# A nanobody interface with an OmpR-family response regulator

The target was an OmpR-family two-component response regulator from Lentzea flaviverrucosa, possibly a single domain of it.

Target sequence: MDEDSLEVWRNGEPIRLSATEFKLLRFMMINEERVISKAQILSYVWNVDFASDSRNVEIYVHYLRRKLNLPDEQLIRTIRGVGYQLRSQ

Starting nanobody, numbered sequentially along the chain: QVQLVESGGGLVQAGDSLRLSCAASGLTSRIIAMGWFRQAPGREREFVASIFLSLGISYGTDSVKGRFAISRDNAKNTMYLQMNSLKPEDTAVYYCAAIRYLGGLHLYDYWGQGTQVTVSS

All structures and effects described here were computed, and none was measured in an experiment.

## Contacts with the target's Met29 and Ile30

The first mutant was Phe52Trp + His106Leu. The binder's Phe52, in CDR2, lay against target Met29 and Ile30, and His106, in CDR3, against Arg26 and Ile30. The pair was predicted to bind more weakly, so the starting nanobody remained the working design. No reliable pose emerged. Tryptophan may have been too bulky, but the two changes could not be separated.

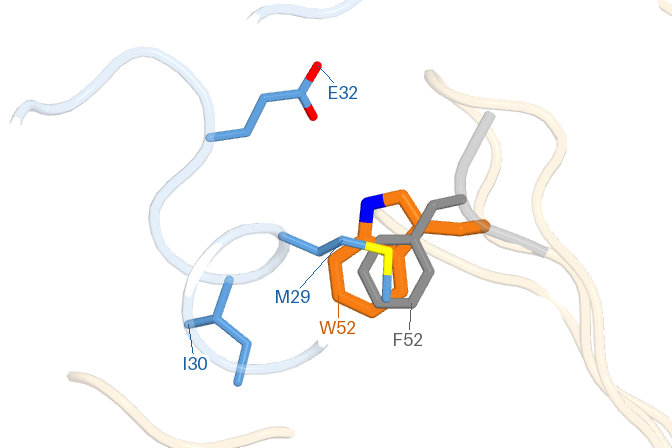
Phe52Trp near target Met29, Ile30 and Glu32, with the old side chain gray, the new one orange and target residues blue. In every panel, a dashed line is a polar contact in that particular model; the discussion ignores those that don't recur across predictions.

Phe52Ala + Gly103Leu removed the same ring and added a side chain where CDR3 only grazed target Asn31. The modelled interaction became much weaker. The binder could not be placed with confidence, plausibly because alanine left Met29 and Ile30 uncovered.

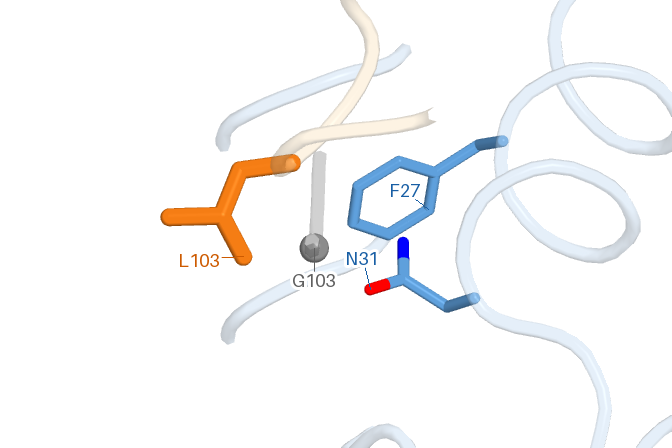
Gly103Leu, overlaid on the working design's pose, near target Phe27 and Asn31.

## The CDR2 backbone and its neighbors

In CDR2, Gly56 made a main-chain hydrogen bond with the backbone of target Asn11, and Ile57 rested on Arg10, Leu25 and Met29. Gly56Pro + Ile57Gln was far less likely to bind, by the model, and its pose was uncertain. Proline restricts the backbone and lacks an amide hydrogen, while glutamine brings a polar group to a largely greasy patch. Either could have been responsible.

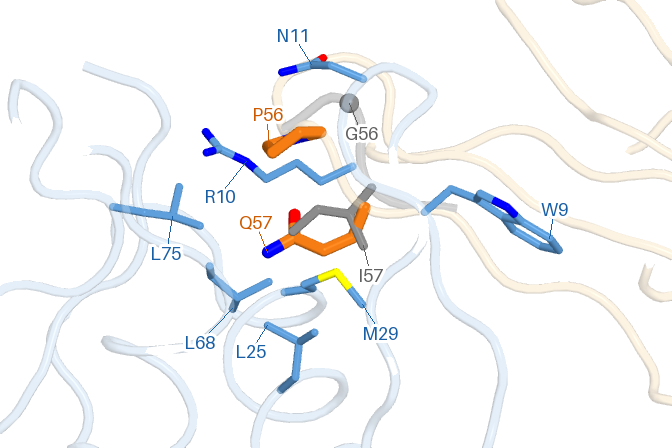
Gly56Pro + Ile57Gln, overlaid on the working design's pose, near target Arg10, Asn11, Leu25 and Met29.

Gly56Phe + Tyr101Phe altered that glycine again, along with a CDR3 tyrosine that leaned on target Arg34. It was predicted to destabilize the complex greatly, leaving no dependable pose. Losing a hydroxyl seemed the milder change, so suspicion fell on position 56, which may need glycine's small size or flexibility.

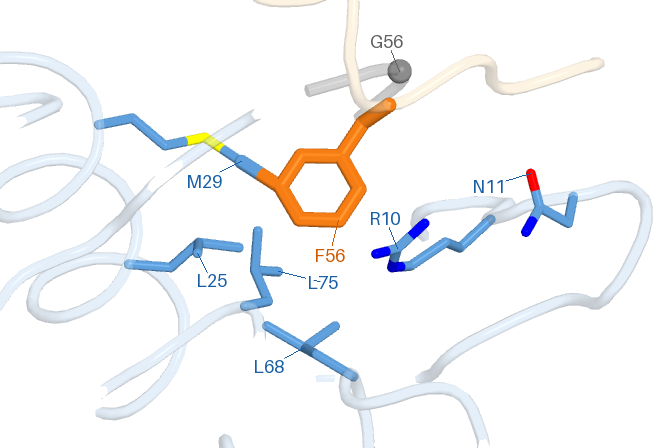
Gly56Phe near target Arg10, Asn11, Leu25 and Met29.

Next came Ile57Gly + Gly104Ala, at the isoleucine covering target Arg10, Leu25 and Met29 and a CDR3 glycine that brushed Ile30 and Asn31. Predicted binding was much weaker. The model found no convincing arrangement, probably because removing the isoleucine side chain emptied a hydrophobic contact.

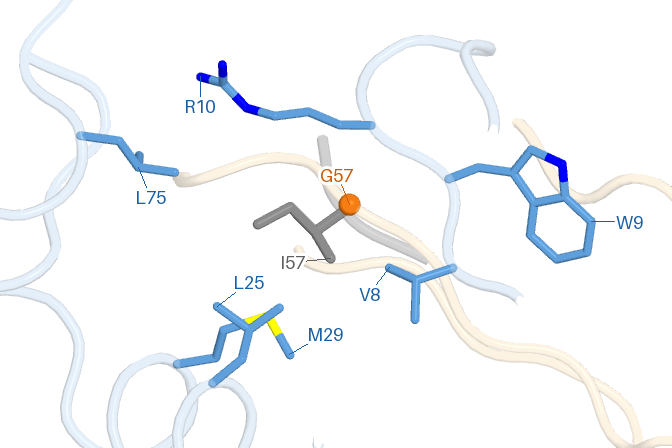
Ile57Gly, overlaid on the working design's pose, near target Arg10, Leu25 and Met29.

Ser54Arg + Leu55Lys placed two positive charges in CDR2. Ser54 had hydrogen-bonded to target Glu32 and, through a backbone bond, to Ser88, while Leu55 nestled among Met29, Glu32, Leu86 and Ser88. The combination was predicted to be very harmful and gave no trustworthy pose. Burying lysine's charge beside Met29 and Leu86 would likely be costly.

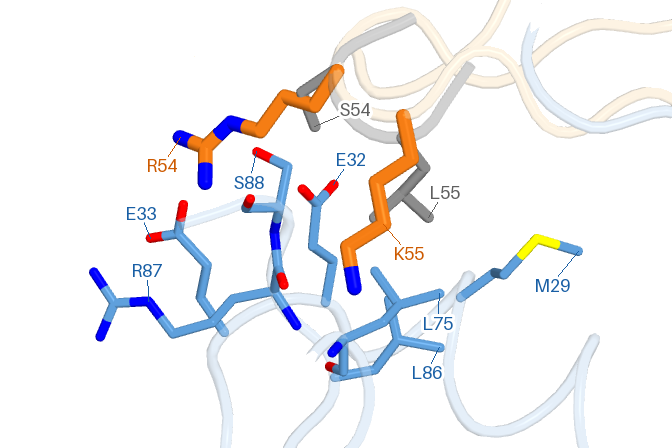
Ser54Arg + Leu55Lys, overlaid on the working design's pose, near target Met29, Glu32, Leu86 and Ser88.

## The loops facing target residues 30 to 34 and Trp9

Tyr101Arg + Gly104His changed the CDR3 tyrosine on target Arg34 and the glycine skimming Ile30 and Asn31. This mutant was predicted to bind more tightly and became the working design. Arg101 only just reached target Glu33, and His104 had no consistent partner. The binder's His106 left Ile30 and gained a contact with Tyr44. The loop may have settled differently, but the contacts did not clearly explain the gain.

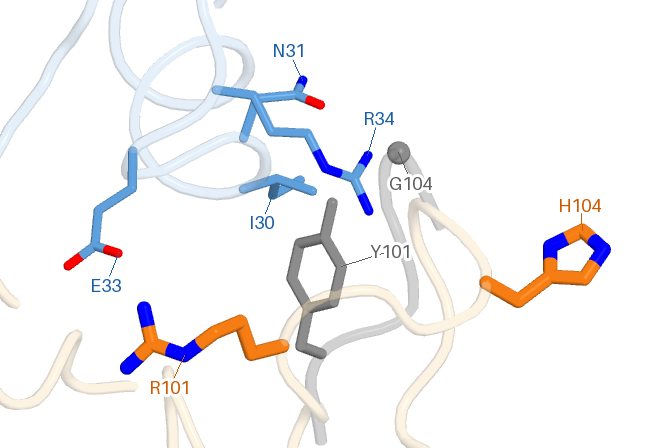
Tyr101Arg + Gly104His near target Ile30, Asn31, Glu33 and Arg34.

Ile32Val + Ser54Phe + Gly56Val + Ser58Arg spanned CDR1 and CDR2. In the working design, Ile32 touched target Ile30, Ser54 hydrogen-bonded to Glu32, Gly56 lay loosely along Trp9 to Asn11, and Ser58 paired backbone to backbone with Trp9. The modelled interaction weakened sharply. With no credible pose, the cause stayed open, although a branched valine at 56 fitted the suspicion that this site lacked room.

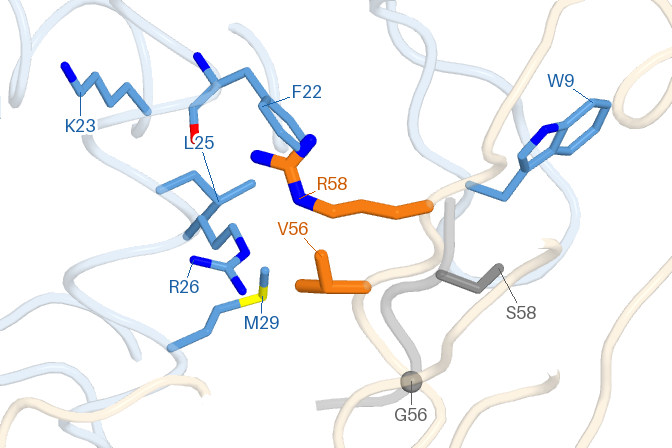
Gly56Val + Ser58Arg, overlaid on the working design's pose, near target Trp9, Phe22, Leu25 and Met29.

Ser58Arg + Leu105Phe enlarged the serine paired with target Trp9 and a CDR3 leucine lying on Ile30. By the model, it was less likely to bind. Arg58 kept the backbone bond and also lay against Trp9. Phe105 reached both Ile30 and Tyr44, while the binder's His106 lost Tyr44. The new ring may simply have displaced its neighbor, so extra contacts did not guarantee a gain.

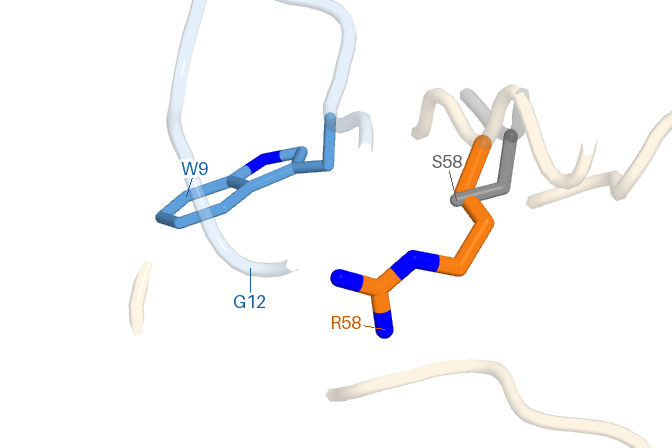
Ser58Arg near target Trp9 and Gly12.

Ser54Leu + Ser58Pro replaced the serines bonded to target Glu32 and Trp9. A large destabilization of the complex was predicted, and the pose was unresolved. Leucine's side chain cannot hydrogen-bond to glutamate, and proline probably disrupted the backbone pairing with the target's strand.

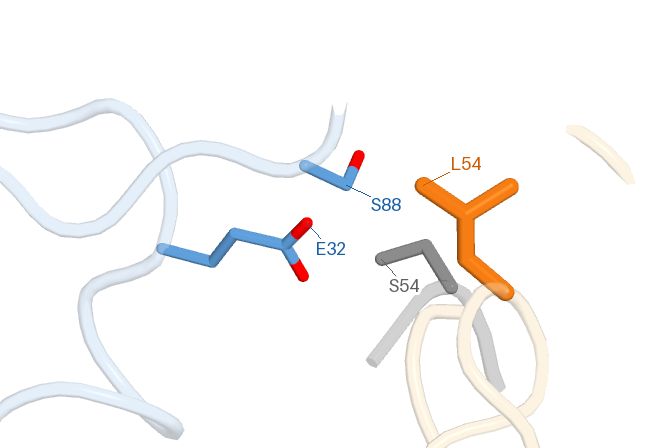
Ser54Leu, overlaid on the working design's pose, near target Glu32 and Ser88.

Ile32Leu + Ser54Arg + His104Phe + Leu105Arg involved all three CDRs. Ile32 and Leu105 had both touched target Ile30, Ser54 had bonded to Glu32, and His104 had lacked a partner. The modelled interaction got stronger, and all four changes entered the working design.

Leu32 now touched target Ile30 and Glu32, and Arg54 formed a salt bridge with Glu33 while resting on Ser88. Phe104 had no stable contact. Arg105 retained Ile30 and hydrogen-bonded to Asn31, though close to the positive Arg34. Framework Lys65 lost a salt bridge with target Glu7. Arginine plausibly suited the acidic patch near position 54, but no change could be credited alone. Its acceptance here also pointed toward Leu55Lys as the earlier liability.

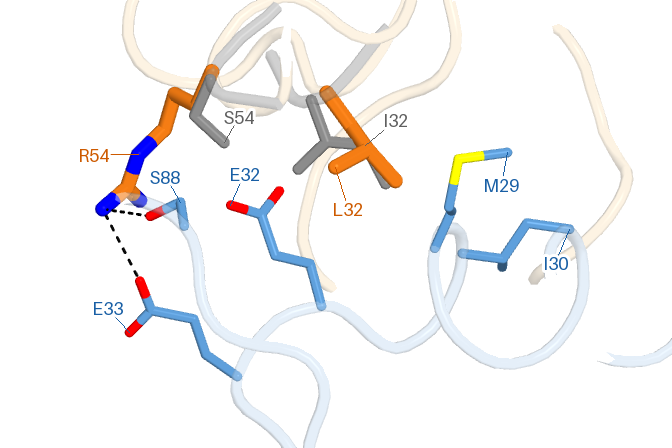
Ser54Arg + Ile32Leu near target Ile30, Glu32, Glu33 and Ser88.

## CDR2 side chains around the target's Met29

Phe52Leu + Gly56Thr + Ile57Asp + Tyr59Leu reworked much of CDR2. Phe52 had covered target Met29 and Ile30, Gly56 had bonded to the Asn11 backbone, and Ile57 had touched Arg10 and Met29. Tyr59 had lain across Val8, Phe22 and Met29 and hydrogen-bonded to Arg26. The mutant was predicted to bind far more weakly and could not be positioned reliably. Losing two rings and adding a charge probably spoiled the hydrophobic cover over Met29.

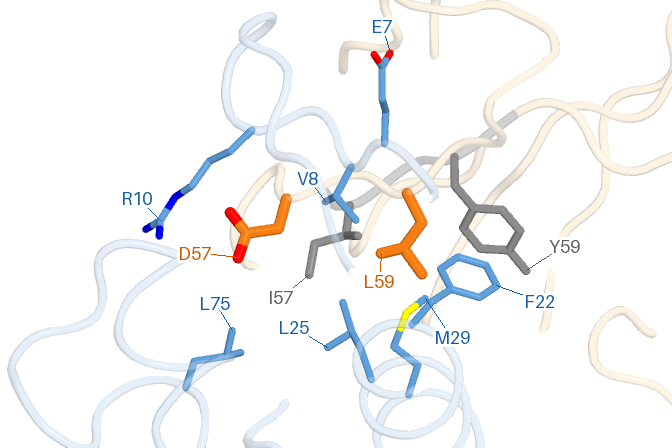
Tyr59Leu + Ile57Asp near target Val8, Arg10, Phe22 and Met29.

Leu55Tyr + Ser58Arg enlarged the leucine among target Met29, Glu32, Leu86 and Ser88, and the serine paired with Trp9. The prediction was a much weaker interaction. Yet Tyr55 kept those neighbors, reached Leu75 and added hydrogen bonds involving Arg10 and Glu32, while Arg58 kept its backbone bond and leaned on Trp9. The contacts did not account for the loss, though crowding at 55 or a cost of Arg58 was possible.

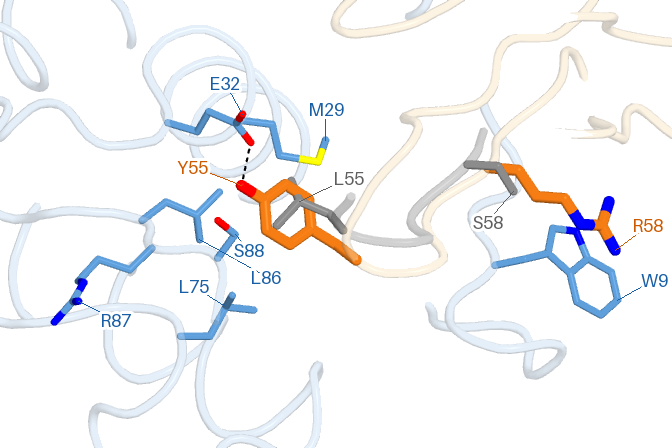
Leu55Tyr + Ser58Arg near target Trp9, Met29, Glu32, Leu75 and Leu86.

Leu55Asn + Ile57Leu made that same leucine polar and reshaped the isoleucine on target Arg10 and Met29. The model rated binding much less likely and offered no firm pose. Asparagine would be a poor partner for Met29 and Leu86, although the different branching at 57 may also have mattered.

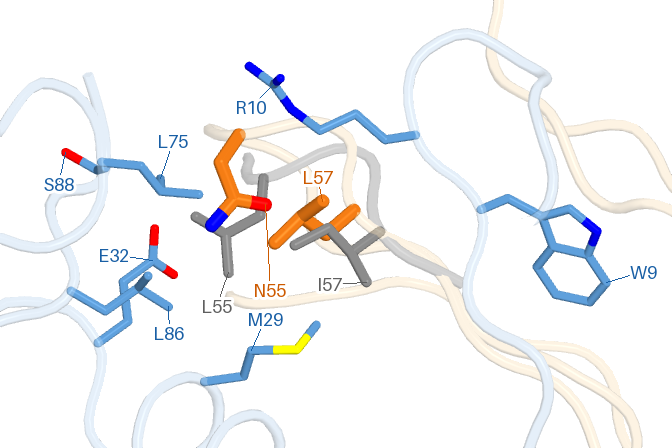
Leu55Asn + Ile57Leu near target Arg10, Met29, Glu32 and Leu86.

## Along the target's Trp9 strand and Ile30 helix

Phe52Met + Ser58Tyr + Tyr59Phe + Gly103Glu altered the ring on target Met29 and Ile30, the serine paired with Trp9, the tyrosine bonded to Arg26, and a glycine lightly touching Arg34. Together they were predicted to be highly harmful. No well-defined pose remained to show which change mattered most.

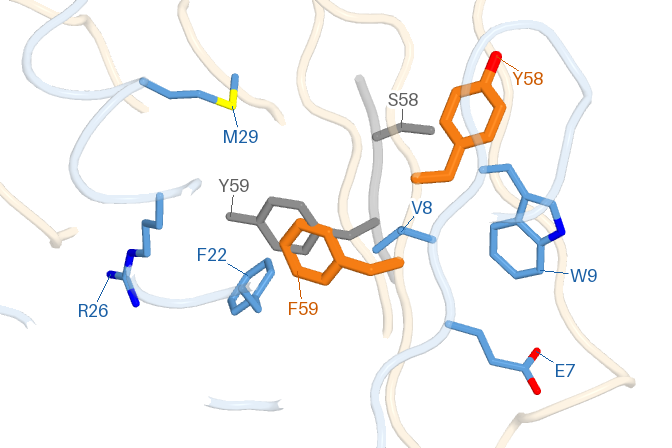
Ser58Tyr + Tyr59Phe near target Val8, Trp9, Phe22 and Arg26.

Ser58Tyr + Tyr59Phe then tested two of those changes by themselves, at the contacts with target Trp9 and Arg26. This pair sufficed to weaken predicted binding greatly. Tyr58 kept the backbone bond and lay on Trp9. Phe59 still covered Val8, Phe22 and Met29 but could not hydrogen-bond to Arg26, and the binder's Gly56 lost its bond to Asn11. Lys65 regained its salt bridge with target Glu7, but the binder's Asp62 also approached that negative charge. The lost hydrogen bonds were a likely cause.

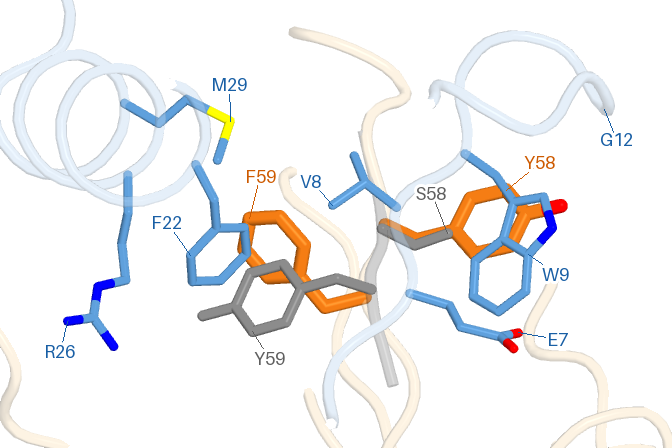
Ser58Tyr + Tyr59Phe beside target Glu7, Trp9, Phe22, Arg26 and Met29.

Leu32Trp + Phe52Trp + Gly56Tyr + His106Phe put aromatic side chains at four sites. Leu32 had touched target Ile30 and Glu32, Phe52 Met29 and Ile30, Gly56 the Asn11 backbone, and His106 Tyr44. The complex was predicted to be far less stable, and its geometry was uncertain. The added bulk probably did not fit.

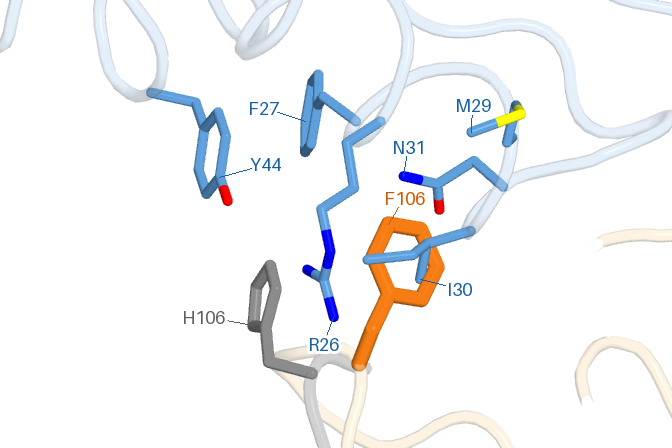
His106Phe, overlaid on the working design's pose, near target Arg26, Phe27, Ile30 and Tyr44.

Arg105Glu + His106Leu reversed one CDR3 charge and made its neighbor hydrophobic. Arg105 had contacted target Ile30 and Asn31 while sitting near Arg34, and His106 had rested on Tyr44. The pair was predicted to be helpful and was carried forward.

Glu105 only grazed target Ile30 and Tyr44, whereas Leu106 settled on Ile30. The binder's Arg101 now lay against Ile30 and hydrogen-bonded to its backbone, though it came near Arg34. Leu32 lost target Glu32, Phe52 lost Ile30, and Arg54 lost its salt bridge with Glu33. Less positive charge in CDR3 and a leucine on Ile30 may have outweighed these losses. His106Leu had also been in the first mutant, so either Phe52Trp was the problem there or the surrounding loop mattered.

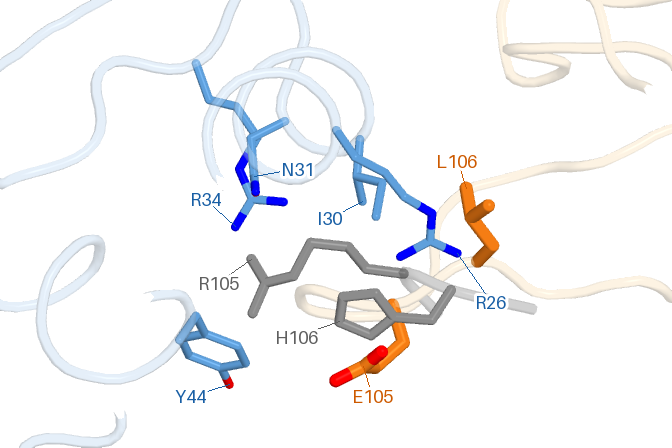
Arg105Glu + His106Leu near target Ile30, Asn31, Arg34 and Tyr44.

## The whole interface

This last mutant was the best design overall, with a confidently modelled interface and a far higher predicted likelihood of binding than the start. It carried Ile32Leu + Ser54Arg + Tyr101Arg + Gly104Phe + Leu105Glu + His106Leu.

Final sequence: QVQLVESGGGLVQAGDSLRLSCAASGLTSRILAMGWFRQAPGREREFVASIFLRLGISYGTDSVKGRFAISRDNAKNTMYLQMNSLKPEDTAVYYCAAIRRLGFELLYDYWGQGTQVTVSS

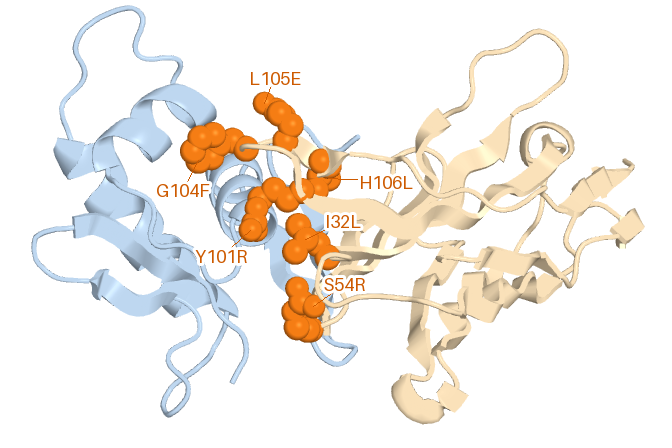
The final complex, with the target pale blue, the binder pale orange and side chains that differ from the start as orange spheres.

The predictions favored a conserved CDR2 core around target Met29: aromatic Phe52, aliphatic Leu55 and Ile57, and Tyr59, with its ring on Val8 and Phe22 and its hydroxyl available to Arg26. They also favored glycine at binder position 56 and a small serine at 58, whose backbone paired with target Trp9. Every mutant altering one of these positions fared worse, although always with several changes at once.

The predicted gains came around that core. In the final model, the binder's Arg54 formed a salt bridge with target Glu32, and Leu32 and Leu106 covered Ile30. Arg101 bonded to the backbone of target Ile30 and Glu32, and Gly103 made a backbone hydrogen bond with Arg34. Phe104, at first without a partner, lay against target Phe27, Asn31, Gln40 and Tyr44.

For this target, the predictions thus favored hydrophobic cover on Met29 and Ile30, a positive side chain by Glu32, and an aromatic ring near Tyr44. They argued against proline in the paired CDR2 stretch, bulk at binder positions 56 and 58, polar replacements at 55 and 57, and, more tentatively, too much positive charge near the target's Arg34.